Mutating a minibinder against an Activator of Hsp90 ATPase homologue domain

The target is the Activator of Hsp90 ATPase homologue 1/2-like C-terminal domain-containing protein from Actinomycetes.

Target sequence: MGYASFTNWRRLNGDPDLIWHAFTHPSESTQYEEHKTETVLAPDFAMDAGHSWDSKHGEECDFDVVRWTITRHVPNRVFEFTGKQRGIRQNVTLTMDPTDDGYILTETIRFRPAFAGKPGAHLLTWLMLATGVLAKVGDDHGESLDLLEQHLAAL

Starting binder sequence: QKNLTYPVVFDDFNPDLDRAFGFDDDDDDDDFLFHLPTIEAYLDGDKDRARELLADALNGPRRR

The predicted pose of the binder on its target:
Amino acid sequence: MGYASFTNWRRLNGDPDLIWHAFTHPSESTQYEEHKTETVLAPDFAMDAGHSWDSKHGEECDFDVVRWTITRHVPNRVFEFTGKQRGIRQNVTLTMDPTDDGYILTETIRFRPAFAGKPGAHLLTWLMLATGVLAKVGDDHGESLDLLEQHLAAL
Amino acid sequence: QKNLTYPVVFDDFNPDLDRAFGFDDDDDDDDFLFHLPTIEAYLDGDKDRARELLADALNGPRRR
Repeated sequence: MGYASFTNWRRLNGDPDLIWHAFTHPSESTQYEEHKTETVLAPDFAMDAGHSWDSKHGEECDFDVVRWTITRHVPNRVFEFTGKQRGIRQNVTLTMDPTDDGYILTETIRFRPAFAGKPGAHLLTWLMLATGVLAKVGDDHGESLDLLEQHLAAL
Repeated sequence: QKNLTYPVVFDDFNPDLDRAFGFDDDDDDDDFLFHLPTIEAYLDGDKDRARELLADALNGPRRR
């Protein structure tokens, strides 16, 4: 079973608590899409492993729901979560690593077709390569990191 | 300028990566059917349409 991925990174300076909050709460500081993502939290939600939230993506009357489950969270270091949409599993890993003069923020998203048959999973993974979709989606996420930088610069 | 890396890993049975996606036994062969229009578009030569359909599945949910 194969997977496809991309990684975006940015070098930043600033208050690490503010950077991390903005990085892990994109609805408050940045947006990945032109339309806002609607987030649904349980009353007892916490940013800890095993907790989940639902995201509604797309137009108001025609949308899907993705349930994201946190797999690990170490404040100011790593936030990792997984979900499945249209038979494709995603792992999203956000990291912040200190350097001599600031921090490196990294977003890695891994995609794995979640089909029982290996040939179907290989075909869809190959189509991700052949269509150039990873470049398109990676650029969209990079744009969201640009917006994050602009937000932080304005504080 | 953004920094973007496009690594594609064909590692069919790497157990260290199974933890990255979680253990989940609700995987369903019928989920493949969501991607038949993508496959059809690609085979018809409309690679831009196939890319758009895949992007919807990777970047946000498809409408019903």

All structures and binding changes described here were predicted by computer, not measured.

The first mutant had leucine in place of the binder's Asn3, tyrosine in place of Leu4 and asparagine in place of Arg51. It was predicted to bind worse than the starting design, which remained the baseline. The binder's first strand lost backbone hydrogen bonds to the target's Ser5, Thr7 and Trp9. In the third helix, Arg51 had reached along target residues Thr131 to Lys136, whereas the shorter asparagine touched only Val133. Either loss could have contributed.

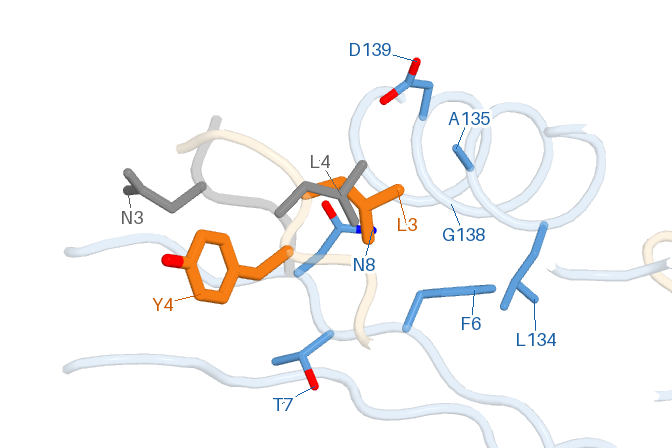
Tyr4 and Leu3 near the target's Phe6, Thr7 and Asn8, with old side chains gray, new ones orange and target residues blue. Throughout, dashed lines are the polar contacts of just the one model drawn; some don't hold up in repeat predictions, and the text doesn't count them.

Proline in place of Lys2, serine in place of Thr5 and leucine in place of Val8 left the modelled interaction about the same, and were not kept. A salt bridge to the target's Asp139, packing against its Leu129 and some strand pairing all disappeared. The contacts do not explain why this cost so little.

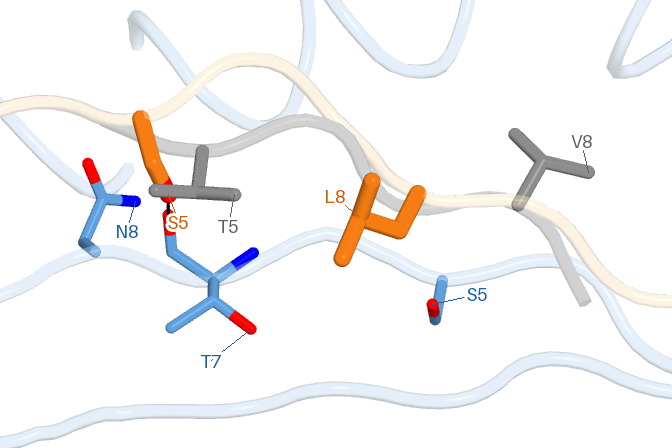
Leucine for Val8 and serine for Thr5 near the target's Ser5, Thr7 and Asn8, with the old binder overlaid on the new pose.

With tryptophan in place of Phe10 and valine in place of His35, the modelled interaction got weaker. The bulkier loop residue traded the target's Thr125 for Gly2 and His122, and the pose shifted. In the second helix, valine preserved hydrophobic packing but could not reproduce the histidine's hydrogen bond to the backbone of target Arg86.

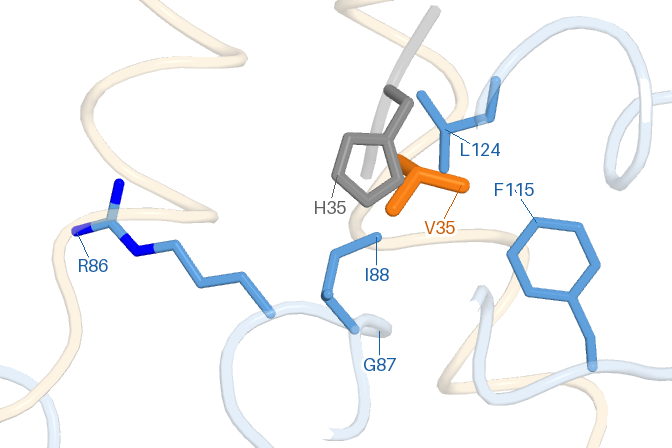
Valine for His35 among the target's Arg86, Gly87, Ile88, Phe115 and Leu124.

A mutant with serine in place of both Asp24 and Arg63, and phenylalanine in place of His35, came out behind in the prediction. Ser24 offered the target's Arg89 only a hydrogen bond where aspartate had made a salt bridge. Phe35 packed against the target's Ile88, Phe115 and Leu124 but lacked the bond to Arg86. Position 63 made little contact in either form.

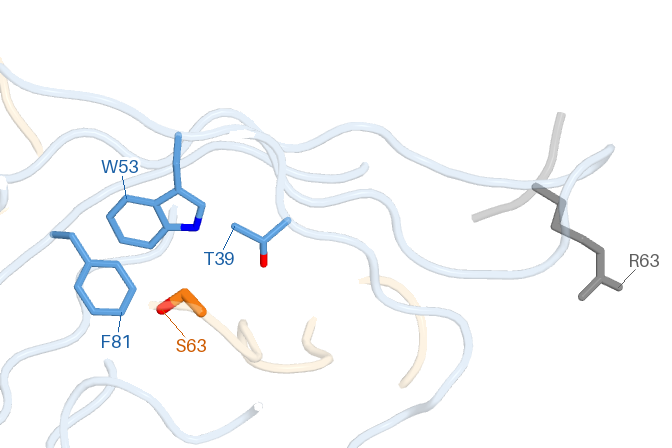
Serine for Arg63 near the target's Thr39, Trp53 and Phe81, with the old binder overlaid on the new pose.

Phenylalanine in place of His35, now with serine in place of Asn3 and histidine in place of Arg63, was also predicted to bind worse. Ser3 bonded to the target's Thr7 instead of Trp9, neighbouring strand bonds broke, and His63 only grazed the surface. Every replacement of His35 had removed the bond to target Arg86, suggesting that its polar ring mattered, although none was tested alone.

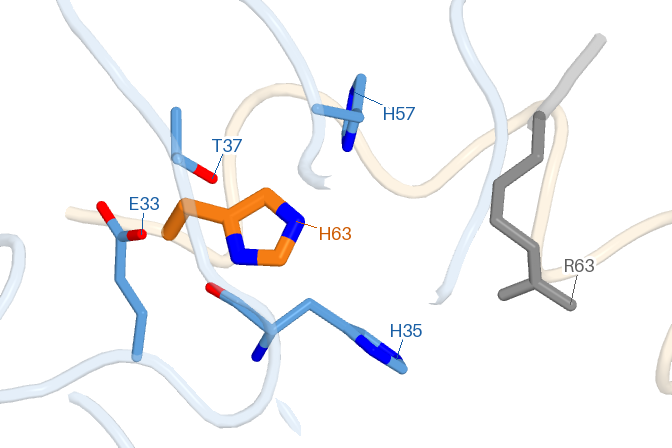
Histidine for Arg63 near the target's Glu33, His35, Thr37 and His57, with the old binder overlaid on the new pose.

Lysine in place of Pro7 and methionine in place of Leu58 made the modelled interaction stronger, and this mutant became the baseline. Lys7 kept the backbone bond to the target's Ser5 and added packing on Tyr3. Unlike proline, lysine has a backbone NH and fits readily into a strand. The flexible Met58 still lay against the target's hydrophobic Phe111, Met128 and Val133, but gave up Ile88 and a bond to Gln90.

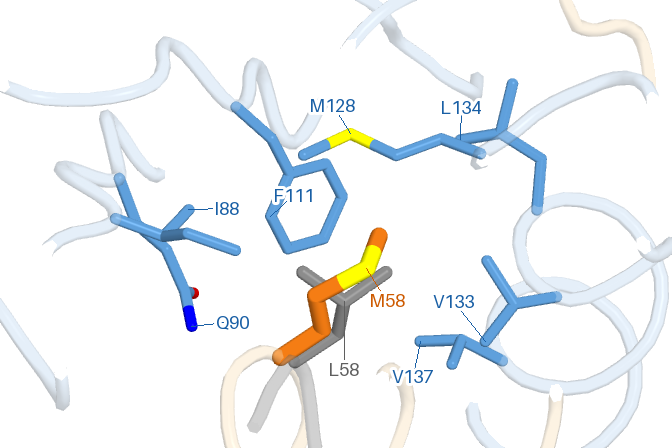
Methionine for Leu58 among target residues including Phe111, Met128 and Val133.

Valine in place of Arg51 and threonine in place of Pro61 came out behind this baseline in the prediction. Thr61 exchanged the target's His57 for Trp68 and hydrogen-bonded to Gln85 and Gln90. Val51, however, touched only target Thr131, and the binder's second helix lost some packing. As with asparagine, a short side chain apparently could not cover the surface that arginine had spanned.

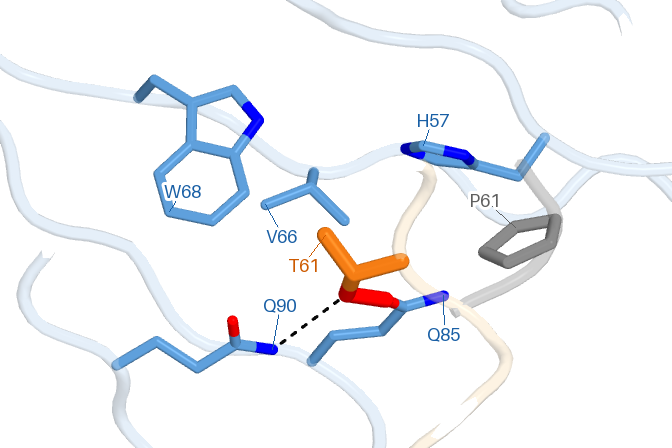
Threonine for Pro61 near the target's His57, Trp68, Gln85 and Gln90, with the old binder overlaid on the new pose.

The next mutant, with leucine in place of Phe32, histidine in place of Phe34 and serine in place of Met58, was predicted to bind far worse. Leu32 lost the target's Gly120, His34 scarcely reached Arg86, and Ser58 lost Met128 and Val133. A small polar residue probably left that hydrophobic patch underfilled, though the accompanying mutations may have shared the cost.

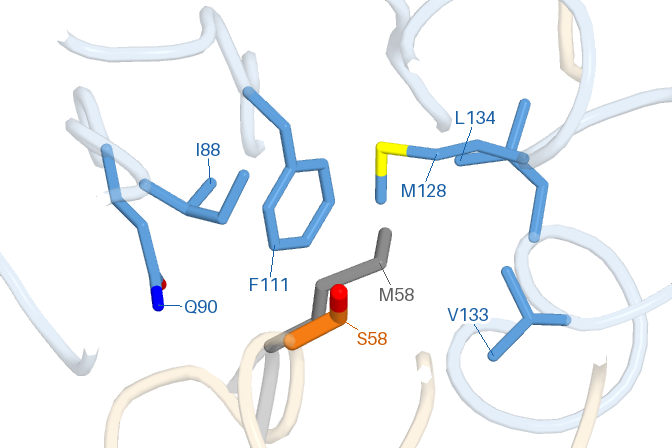
Serine for Met58 among target residues including Phe111, Met128 and Val133.

Leucine in place of each of Asn3, Ala55 and Ala57 weakened the modelled interaction. Leu3 kept the backbone pairing with the target's Trp9 but lost a side-chain hydrogen bond to it. Leu55 gained contact with target Val133, while Leu57 lost Ile88, and the second helix drew away from Gly120, Leu123 and Ala130. Extra bulk on the third helix may have unsettled its neighbour.

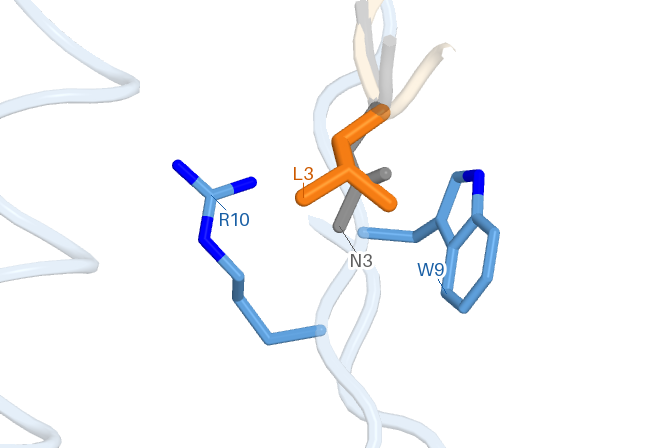
Leucine for Asn3 beside the target's Trp9 and Arg10.

Isoleucine in place of Leu4 and glutamine in place of Phe32 made no clear difference to predicted binding, so the baseline stood. Ile4 still packed against the target's Phe6 and Gly138. Gln32 stayed on target Phe115 and added a hydrogen bond to the backbone of Pro119, suggesting that an aromatic ring was dispensable there.

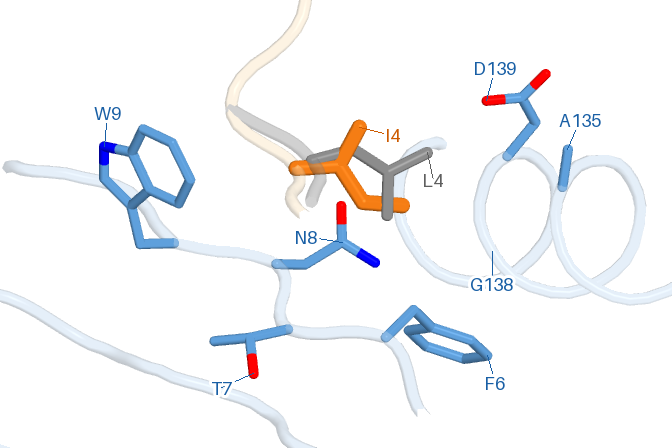
Isoleucine for Leu4 near target residues including Phe6, Asn8 and Gly138.

Leucine back in place of Met58, with serine in place of Gly60, came out level in the prediction and was not carried forward. Leu58 recovered its contacts with the target's Ile88 and Gln90, and Ser60 hydrogen-bonded to Gln85 and Gln90. Either hydrophobic residue seemed adequate at 58, which hinted, without proving it, that Lys7 had supplied the earlier gain.

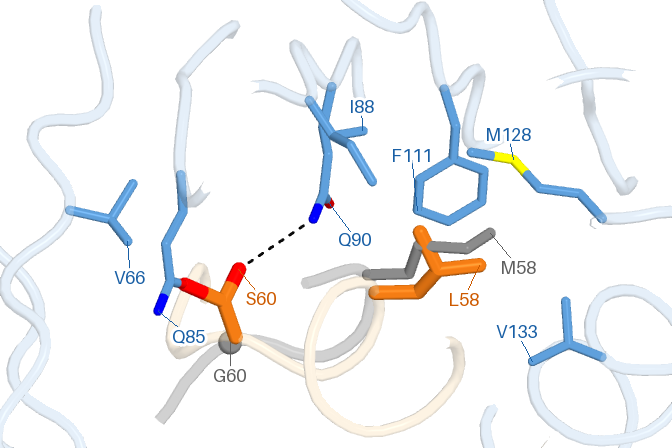
Leucine for Met58 and serine for Gly60 near target residues including Gln85, Ile88, Gln90 and Phe111.

A mutant with isoleucine in place of Val8, tyrosine in place of Phe21 and proline in place of Asp26 was predicted to bind better, and became the baseline. Ile8 extended the strand's hydrophobic contact beyond the target's Leu129 to Met128 and Leu134. In the first helix, Tyr21 packed less widely than phenylalanine but hydrogen-bonded to target Arg110 and Asn91. Pro26 exchanged a salt bridge with target Arg89 for a backbone hydrogen bond, and may have stiffened its loop. Their individual contributions could not be separated.

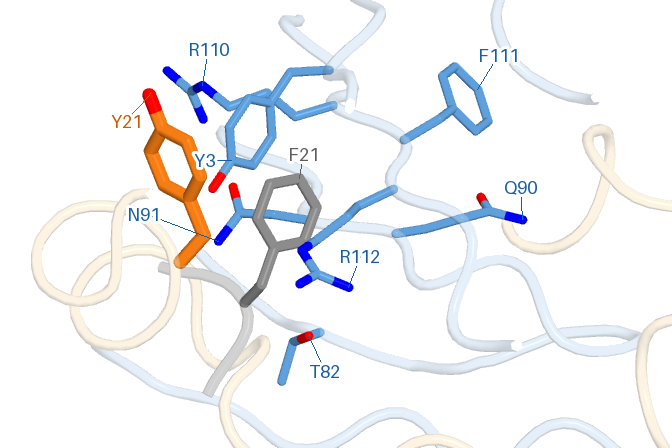
Tyrosine for Phe21 near target residues including Tyr3, Asn91 and Arg110.

With lysine in place of Tyr21 and glutamate in place of Gly60, the modelled interaction became much weaker. Lys21 formed a salt bridge with the target's Glu80, but brought positive charge close to Arg72 and Arg110 and lost the ring's contacts with Arg110. Glu60 packed on target His141, giving up glycine's backbone bond to Gln85. Charge repulsion was a plausible part of the loss.

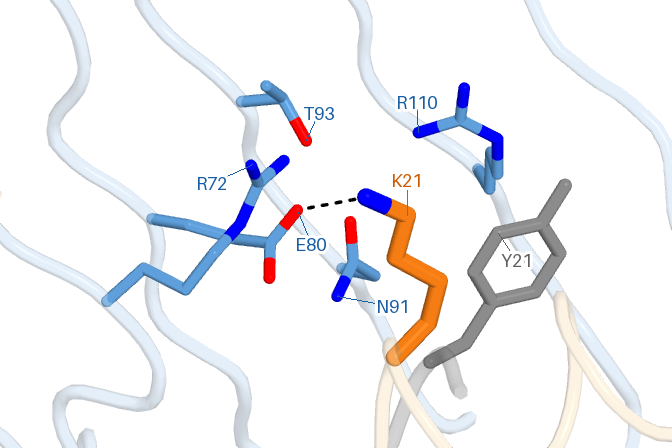
Lysine for Tyr21 near the target's Arg72, Glu80, Asn91 and Arg110.

Glutamate in place of Asp31, aspartate in place of Glu52 and glutamine in place of Asn59 left predicted binding essentially unchanged, and the baseline was retained. Glu31 traded a salt bridge with the target's Lys84 for hydrogen bonds to the backbone of Arg86 and Gly87, perhaps an even exchange. Asp52 made little contact, and Gln59 added a backbone bond to target His141.

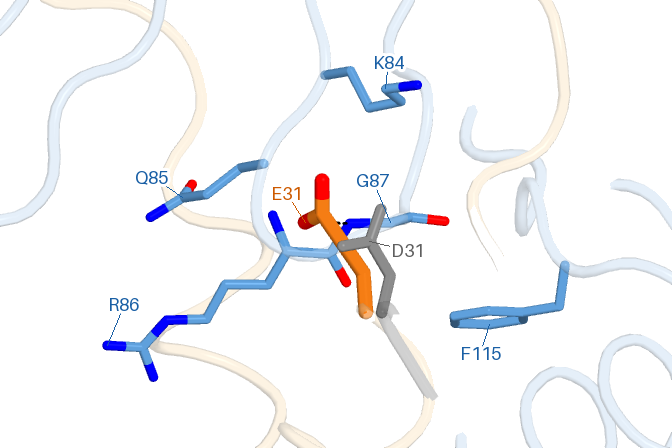
Glutamate for Asp31 near the target's Lys84, Arg86, Gly87 and Phe115.

Lysine in place of Tyr21, this time with glutamate in place of Asp28 and asparagine in place of Tyr42, fell far behind in the prediction. Lys21 found no stable partner, and Glu28 lost the backbone bond to the target's Ala114. Tyr42 had covered target Trp126, Leu127, Ala130 and Thr131, but asparagine reached only Leu127. Both tyrosines probably supplied broad surfaces that these replacements could not match.

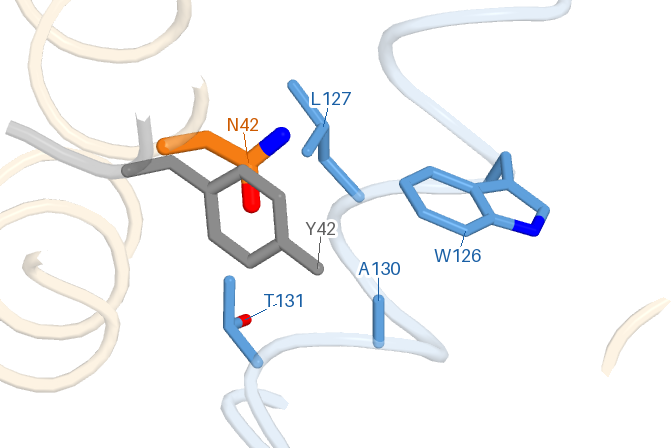
Asparagine for Tyr42 beside the target's Trp126, Leu127, Ala130 and Thr131.

Glutamine in place of Asp31, glycine in place of Ala50 and asparagine in place of Asp56 gave a mutant predicted to bind far worse. It could not be placed reliably on the target, so its contacts offered no explanation. Asp31 had paired with the target's Lys84, and Asp56 had bonded to Gln85 through the backbone. Removing two negative charges near basic target residues may have hurt, as may putting glycine in a helix.

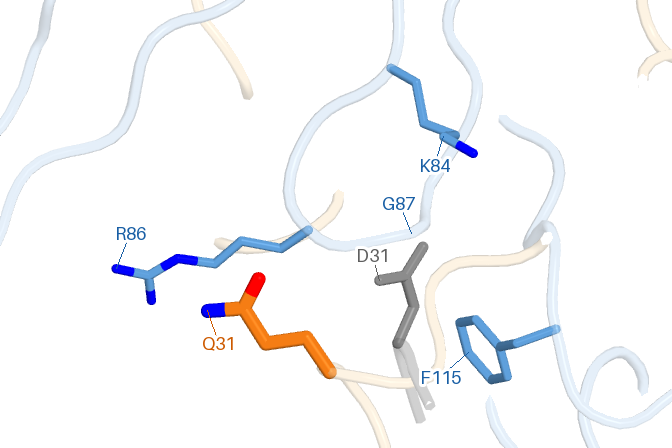
Glutamine for Asp31 near the target's Lys84, Arg86, Gly87 and Phe115, with the mutant overlaid on the earlier design's pose.

The best design overall carried Lys7, Ile8, Tyr21, Pro26 and Met58. It had a confidently modelled interface and was predicted to bind far better than the starting design.

Final binder sequence: QKNLTYKIVFDDFNPDLDRAYGFDDPDDDDDFLFHLPTIEAYLDGDKDRARELLADAMNGPRRR

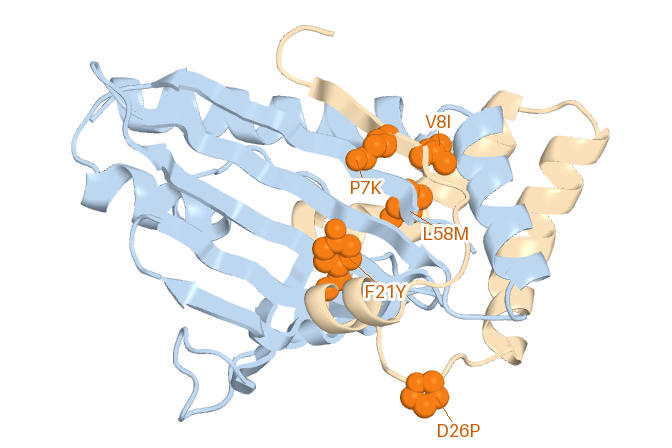
The final complex, with the target pale blue, the binder pale orange and side chains that differ from the start as orange spheres.

For this target, the predictions favor a binder strand paired with the target's Tyr3 to Trp9, with lysine rather than proline at 7 and a branched hydrophobic residue at 8. They favor leucine or methionine at 58, against target Phe111, Met128 and Val133, and tyrosine at 42 and arginine at 51 along the surface from target Trp126 to Lys136. Near the target's Lys84, Arg86, Arg89, Arg110 and Arg112, they favor tyrosine at 21, a hydrogen-bonding histidine at 35 and acidic residues at 18, 27 and 31.

The predictions argue against lysine at 21, purely hydrophobic residues at 35, short side chains at 42, 51 or 58, and added bulk at 55 and 57. Because mutations always came in groups, each of these preferences is an inference.